Nanobody variants against TssE

The target was TssE from Oceanospirillaceae, a baseplate subunit of the bacterial type VI secretion system; the sequence used may be one domain of it. The site was a strongly basic surface. Strands supplied Lys93, Val94, Arg95, His96, Glu109, Thr111, Arg113, Lys119, Arg122 and Arg124, with helical Arg75 and Lys79 and loop residues Ser91 and Asp118 completing it.

Every structure and effect described here was computed, and none rests on a binding measurement. The binder was a 117-residue nanobody. Both chains are numbered sequentially, without an antibody numbering scheme. Each variant was made from, and compared with, the best design so far, called the incumbent.

Target sequence: MFEYSLLQRIAMGDEGANQSLDIGADKLKRSVQLHLQNMFNVRQGSVPTSLDYGLPDFNDLDISSGYATAVSEVRKAIKLSLERYEPRLTSVKVRHIWDEDNQLELRYEITARMNIKDKNVRVRFETLMADEKFFRVTS

Starting nanobody: QVQLVESGGGLVQSGDSLRLSCTASGRIDSSYLVGWYRQAPGKRRELVADIDEYDDTDYADSVKGRFTISRDNTKDTVYLQMNSLKPEDTAVYYCNAYNYDTDEEYWGKGTQVTVSS

Structure prediction before any mutation:
Amino acid sequence: MFEYSLLQRIAMGDEGANQSLDIGADKLKRSVQLHLQNMFNVRQGSVPTSLDYGLPDFNDLDISSGYATAVSEVRKAIKLSLERYEPRLTSVKVRHIWDEDNQLELRYEITARMNIKDKNVRVRFETLMADEKFFRVTS
Amino acid sequence: QVQLVESGGGLVQSGDSLRLSCTASGRIDSSYLVGWYRQAPGKRRELVADIDEYDDTDYADSVKGRFTISRDNTKDTVYLQMNSLKPEDTAVYYCNAYNYDTDEEYWGKGTQVTVSS
């Protein structure tokens, strides 16, 4: 996905301007996605100027024997982290997604709203906490 | 599909309370995010409050501490308790339901709330 050069935009005309707006919205959503990817993999206490930035250390979390508790704690931590440190998202909701085939991995859907060009649009992200408590974020 | 019917609006004085109700004609289950929006004349529709399947709530900053959203899990009904009303709360209030699985939104017709000084 590449930004168009000035020459390409002139050649594309008005339809190119509309595609440029779509690219701008996609870039904004990707910027948020990248921030979530980074923030969920920072441990609280490791950023000296913002000690509550990132997520708690989940290494003591035993998914195999305390699944419901683990699901709830990770969900709440994700929601709180977004509320504190991702102001481009509002009305953040974090929903656990049951994955019957991978019960030791925790999958969440993140739904929120973003303001894009004076429109308040709904956006979705997914995050997966895999082994070693590393988070992957996709959209 | 889902039809949403709001009730409980009206004309009240500053400092009064109102309770809005939103009743769904279809089933509202854990697949739905439900909430209240409002729109004053000449302004954009804004989120007032919402509530998810975990009973996690969010509120607009302008209503925090004064408004409370809740739901009755047995009646497909969502409530907005509005306390300490101000003239600035005057708006048409709309019920909204968002289905996570289908990515569809449903809106009620709205109920007028007018707060006089």

1. Ser31Gln + Leu33Glu + Asp101Tyr altered CDR1 and CDR3. Ser31 had grazed target Arg95, Leu33 had rested against target Lys93, and Asp101 had formed a salt bridge with Arg95. As a result of these mutations, predicted affinity fell sharply. The variant could not be placed reliably on the target, so its contacts were unreadable and no single mutation could be blamed.

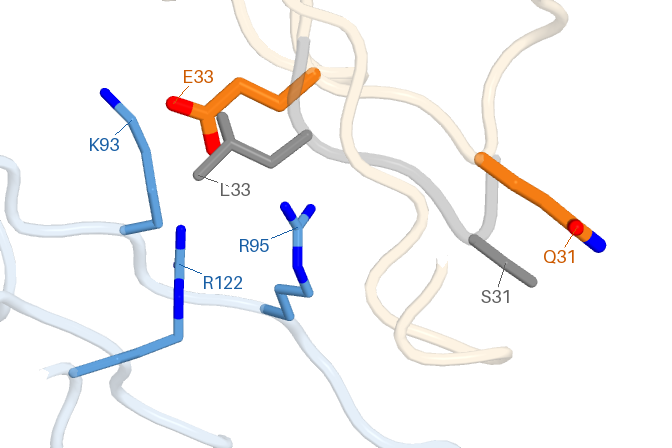
Leu33Glu and Ser31Gln near target Lys93, Arg95 and Arg122, with old side chains in gray, new ones in orange and target residues in blue. These views use one predicted model apiece and draw its polar contacts as dashes; the text counts only contacts that most of the models share.

2. Glu53Arg reversed the charge of a CDR2 residue that lay against target Arg95 and paired with it. With arginine swapped in, the nanobody ended up a much weaker predicted binder. Arg53 still touched Arg95, but attraction had given way to neighboring positive charges, the likely source of the penalty.

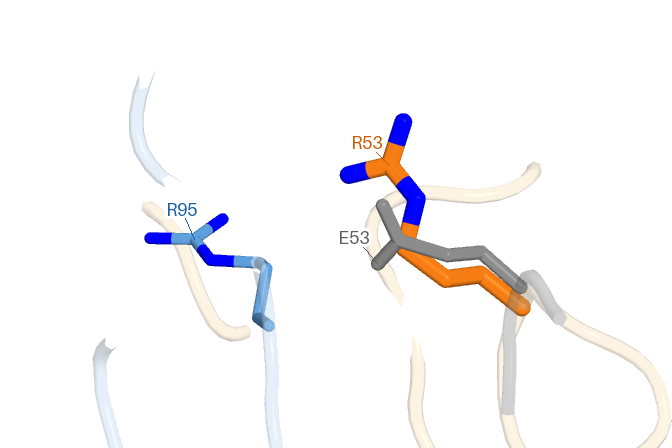
Glu53Arg beside target Arg95.

3. Leu33Pro + Tyr54Glu + Tyr98Phe touched all three CDRs. Leu33 had contacted target Lys93; Tyr54 had lain against target Arg75 and Arg95 and hydrogen-bonded to the His96 backbone; Tyr98 had leaned on target Arg122 and hydrogen-bonded to Arg124. The variant showed poorer predicted binding. It docked differently, with Pro33 still at Lys93, Glu54 only brushing Arg113 and Phe98 now against Arg75. The rearrangement obscured each mutation's contribution.

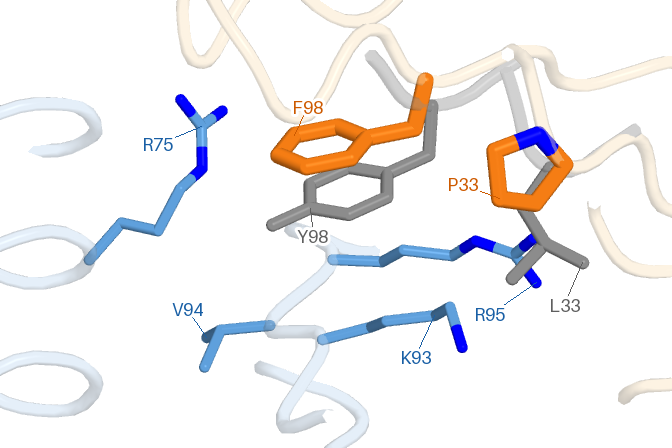
Tyr98Phe and Leu33Pro in the superimposed designs, with target Arg75, Lys93, Val94 and Arg95.

4. Glu105Gln neutralized a CDR3 carboxylate that bridged target Arg113 and Arg122. Computed affinity dropped steeply as a result, and no dependable binding mode emerged. Glutamine is nearly the same shape as glutamate, so the starting design probably relied on this charge to hold CDR3 against the arginines.

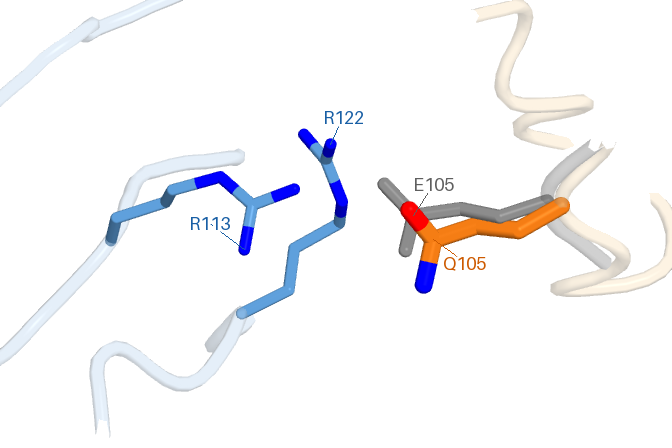
Glu105Gln, overlaid on the earlier design's pose, with target Arg113 and Arg122.

5. Leu33Pro + Tyr54Val + Tyr100Phe replaced the residue against target Lys93, the ring against target Arg75 and Arg95, and a CDR3 tyrosine. That tyrosine had contacted target Arg95 and Thr111, with a backbone hydrogen bond to Arg124. With all three swapped in, the nanobody was predicted to bind much like the incumbent, which stayed.

The pose shifted. Pro33 and Val54 made no persistent contact, while Phe100 spread across target Lys93, Val94, Arg95, Glu109 and Thr111. Binder Tyr37 exchanged Arg113 for Lys93, and binder Asp50 and Asp52 left Lys93 to pair with Lys79 and Arg75, respectively. Gains and losses apparently balanced on a surface rich in alternative basic partners.

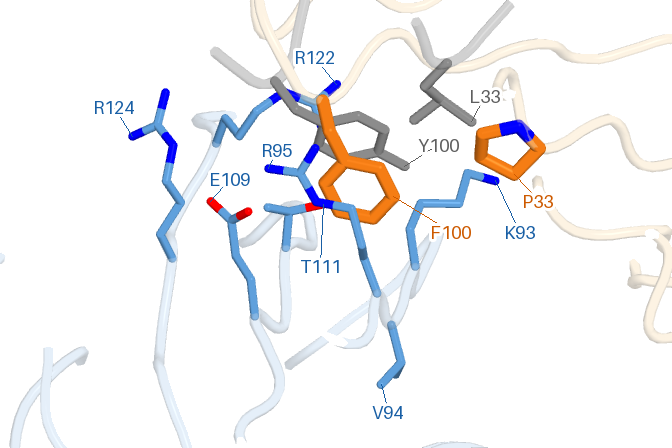
Tyr100Phe and Leu33Pro with target Lys93, Val94, Arg95, Glu109, Thr111, Arg122 and Arg124.

6. Tyr100Arg put a positive charge in place of the ring that touched target Arg95 and Thr111. This variant showed better predicted binding and became the incumbent. Arg100 lay against Arg95 despite their like charges and kept the backbone hydrogen bond to Arg124. Binder Tyr37 gained a hydrogen bond to Arg122 and binder Asp58 settled against Ser91, while binder Glu53 lost its salt bridge to Arg95. Arginines can stack when nearby carboxylates offset their charge, which may have applied here, but the contacts did not fully explain the gain.

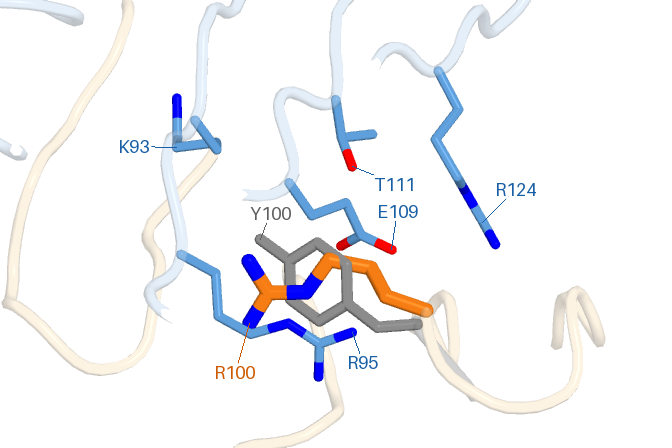
Tyr100Arg with target Lys93, Arg95, Glu109, Thr111 and Arg124.

7. Asn96Asp + Tyr98Phe + Glu105Asp changed the CDR3 residues around target Arg122. Asn96 had hydrogen-bonded to it, Glu105 had formed a salt bridge with it, and Tyr98 had rested on it while hydrogen-bonding to Arg124. Predicted affinity rose as a result, and all three mutations were carried forward. Asp96 and Asp105 both paired with Arg122, and Phe98 stayed against it while giving up the bond to Arg124. Surrounding the arginine with a ring and extra negative charge plausibly helped, though no mutation was isolated.

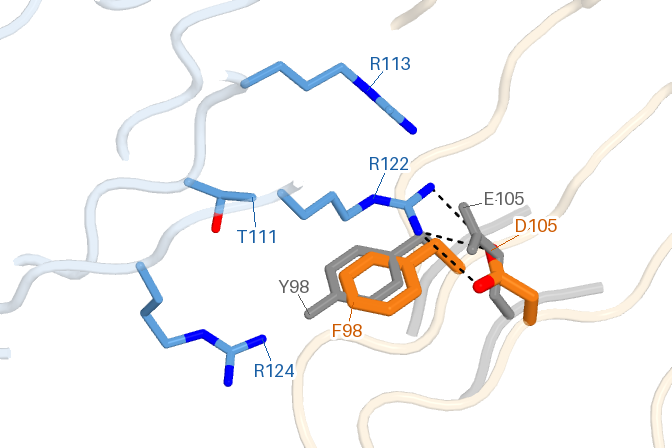
Tyr98Phe and Glu105Asp with target Thr111, Arg113, Arg122 and Arg124.

8. Arg100Thr shortened and neutralized the side chain lying along target Arg95. With threonine swapped in, the nanobody became a far weaker binder in the prediction. Thr100 kept the backbone bond to Arg124 but contacted Lys93 instead of Arg95. Binder Phe98 picked up Thr111, and binder Asp58 came close to the like-charged target Glu83. Tyrosine, phenylalanine and arginine had all reached Arg95, suggesting that a large side chain with a flat face mattered more than avoiding positive charge.

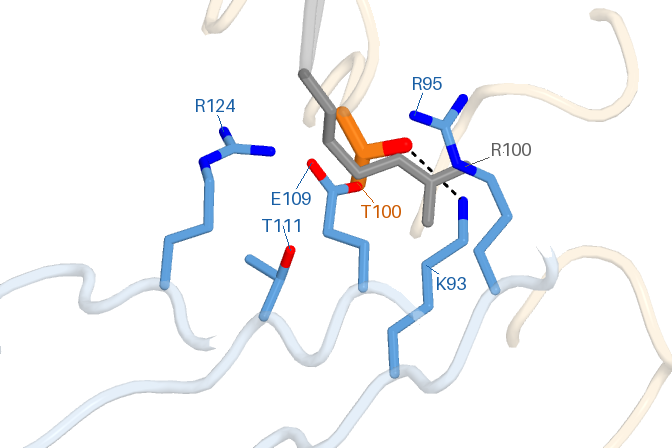
Arg100Thr with target Lys93, Arg95, Glu109, Thr111 and Arg124.

9. Asp105Gln removed a carboxylate paired with target Arg122. The variant showed essentially unchanged predicted binding and was not retained. Gln105 only skimmed Arg122, binder Tyr37 and Asp96 lost their bonds to that arginine, and binder Leu33 lost contact with Thr111. Glutamine here had been very costly in the starting design, so the intervening mutations had apparently reduced dependence on this charge. The contacts did not reveal how.

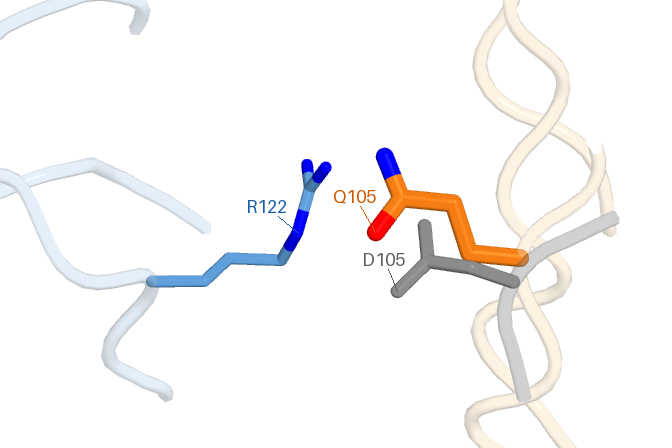
Asp105Gln beside target Arg122.

10. Asp101Thr replaced the CDR3 aspartate that formed a salt bridge with target Arg95. Computed affinity held roughly level, leaving the incumbent in place. Thr101 hydrogen-bonded to Arg95, and target Thr111 gained contact with binder Arg100 while losing Leu33. A neutral hydrogen bond seemed an adequate substitute for the ion pair.

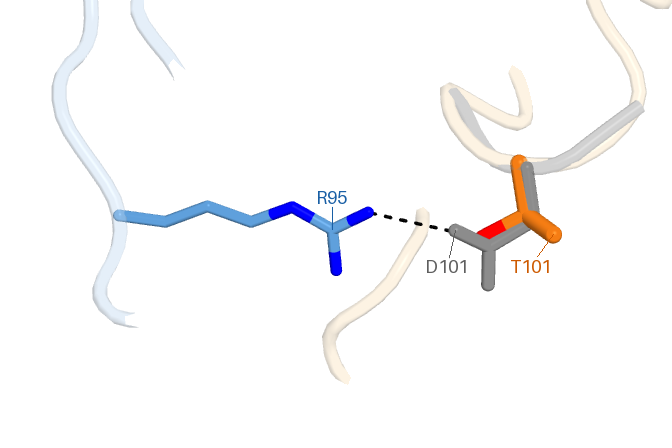
Asp101Thr beside target Arg95.

11. Asp52Leu made a CDR2 residue that sat against target Lys93 larger and hydrophobic. With leucine swapped in, the nanobody ended up a far weaker predicted binder. The pose moved, bringing Leu52 against Arg95, and binder Tyr54 lost its hold on Arg75, Arg95 and the His96 backbone. New contacts from binder Leu47 to Ser91 and binder Asp56 to Lys93 did not compensate. Either the added bulk or the missing carboxylate could have displaced the loop.

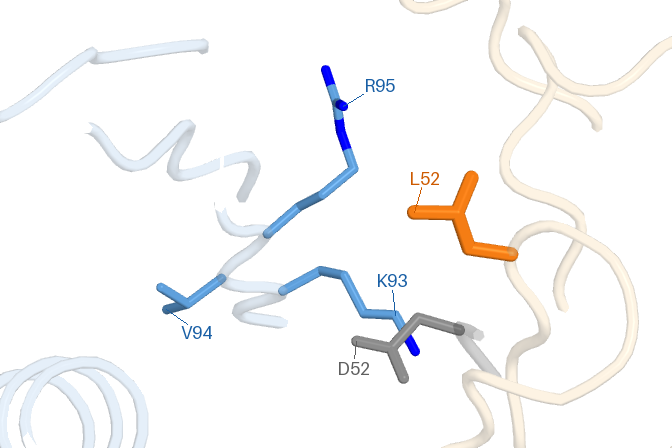
Asp52Leu with target Lys93, Val94 and Arg95.

12. Asp52Gly removed that same side chain from beside target Lys93 altogether. The variant showed much poorer predicted binding. Gly52 hardly reached Lys93, binder Tyr54 again lost its hydrogen bond to His96, and binder Leu33 left Thr111, although binder Glu53 and Asp56 gained contact with Arg95 and Lys93, respectively. Bulk could not explain both results at position 52. The aspartate more likely helped organize CDR2 and complement the local positive charge, even without a salt bridge of its own.

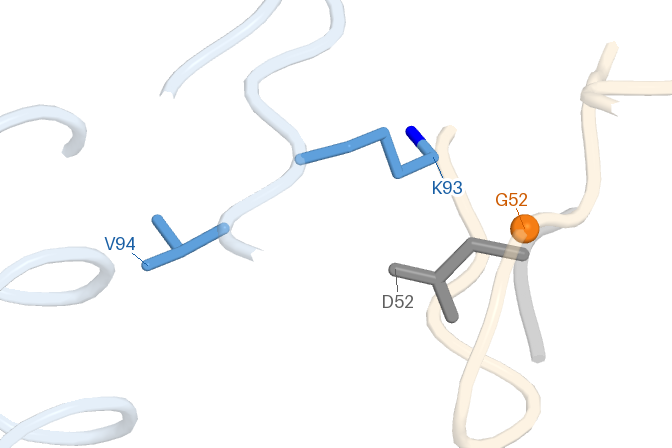
Asp52Gly with target Lys93 and Val94.

13. Asp101Asn exchanged the carboxylate paired with target Arg95 for an amide of similar size. Predicted affinity held about steady, and the incumbent remained. Asn101 hydrogen-bonded to Arg95 as threonine had, reinforcing the inference that a small polar partner sufficed here.

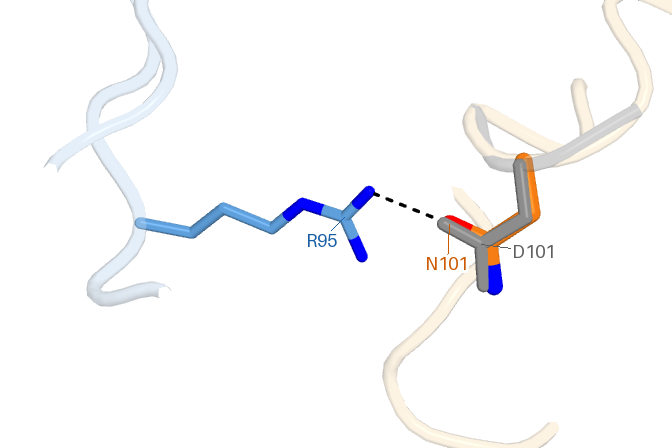
Asp101Asn beside target Arg95.

14. Ser30Glu added negative charge at a CDR1 position in only glancing contact with target Arg95. With glutamate swapped in, the nanobody was expected to bind about as well as the incumbent, which was kept. Glu30 remained just as peripheral, presumably too far out for its charge to count.

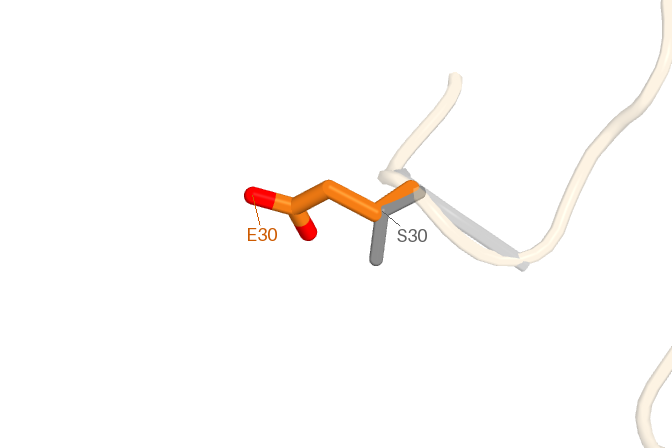
Ser30Glu, with no target residue close enough to be drawn.

15. Phe98Asp replaced the ring resting on target Arg122 with a carboxylate. The variant showed far poorer predicted binding. Asp98 touched Arg122 and formed a salt bridge, but binder Asp96 and Tyr37 lost their bonds to it, and binder Leu33 lost Thr111. Those same losses had been tolerated with Asp105Gln, which pointed to the missing ring, or to crowding of carboxylates, as the likelier cause.

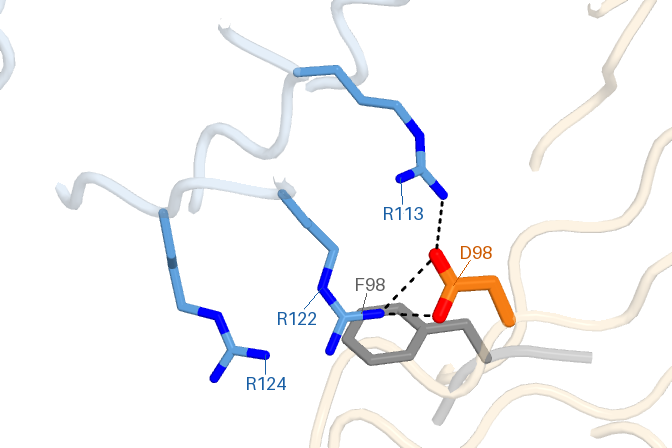
Phe98Asp with target Arg113, Arg122 and Arg124.

16. Asp58Ala trimmed a CDR2 residue that lay against target Ser91 and hydrogen-bonded to its side chain and backbone. As a result, predicted affinity increased, and the variant became the incumbent. Ala58 kept the contact with Ser91 without the hydrogen bonds. Asp58 had approached target Glu83 in some earlier models, so relief of repulsion, or of the cost of shielding a carboxylate from water, may have outweighed that loss.

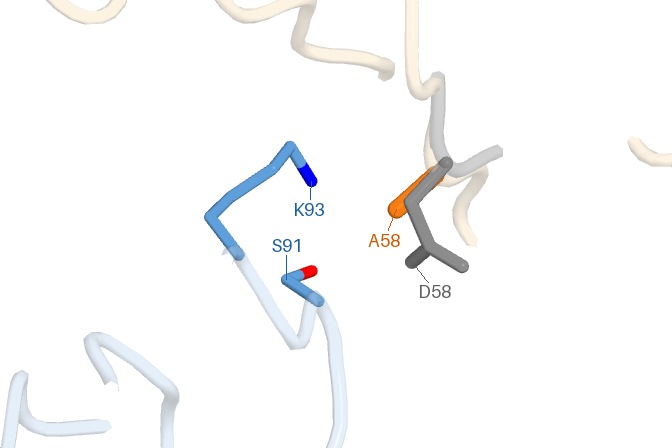
Asp58Ala with target Ser91 and Lys93.

The best design overall carried Asp58Ala + Asn96Asp + Tyr98Phe + Tyr100Arg + Glu105Asp. It was predicted to bind far better than the starting nanobody, with a confidently modelled interface.

Final nanobody: QVQLVESGGGLVQSGDSLRLSCTASGRIDSSYLVGWYRQAPGKRRELVADIDEYDDTAYADSVKGRFTISRDNTKDTVYLQMNSLKPEDTAVYYCDAFNRDTDEDYWGKGTQVTVSS

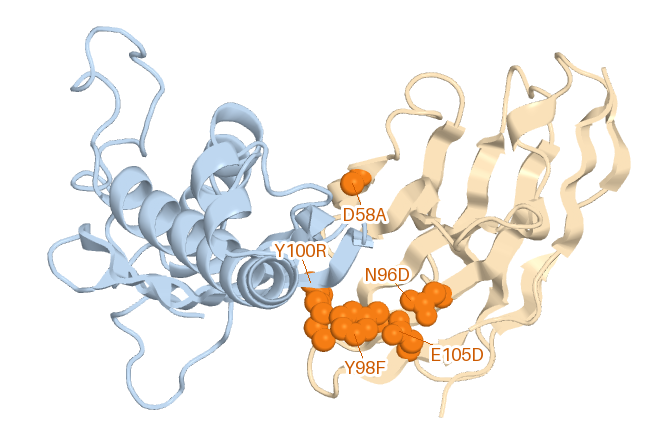
The whole final complex, with the target in pale blue, the binder in pale orange and side chains that differ from the start as orange spheres.

The predictions favored a binder that met this basic surface with well-placed carboxylates and large, flat side chains. In CDR2, they favored aspartate at 52 beside target Lys93 and alanine over aspartate at 58 beside Ser91. Binder Asp50 paired with Lys93, Asp56 paired with Arg75, and Tyr54 spanned Arg75, Arg95 and His96, though none was tested alone.

In CDR3, the models favored arginine at 100 along target Arg95 and an aromatic ring at 98 against Arg122. Binder Asp96, Asp105 and framework Tyr37 also engaged Arg122, while binder Asp103 paired with Arg124. Position 101 accepted small polar residues, and the charge at 105 was dispensable only in the later background. The changes to avoid were arginine at 53, leucine or glycine at 52, threonine at 100 and aspartate at 98. Extra negative charge alone was no guarantee of better predicted binding, especially where it replaced a ring lying against an arginine.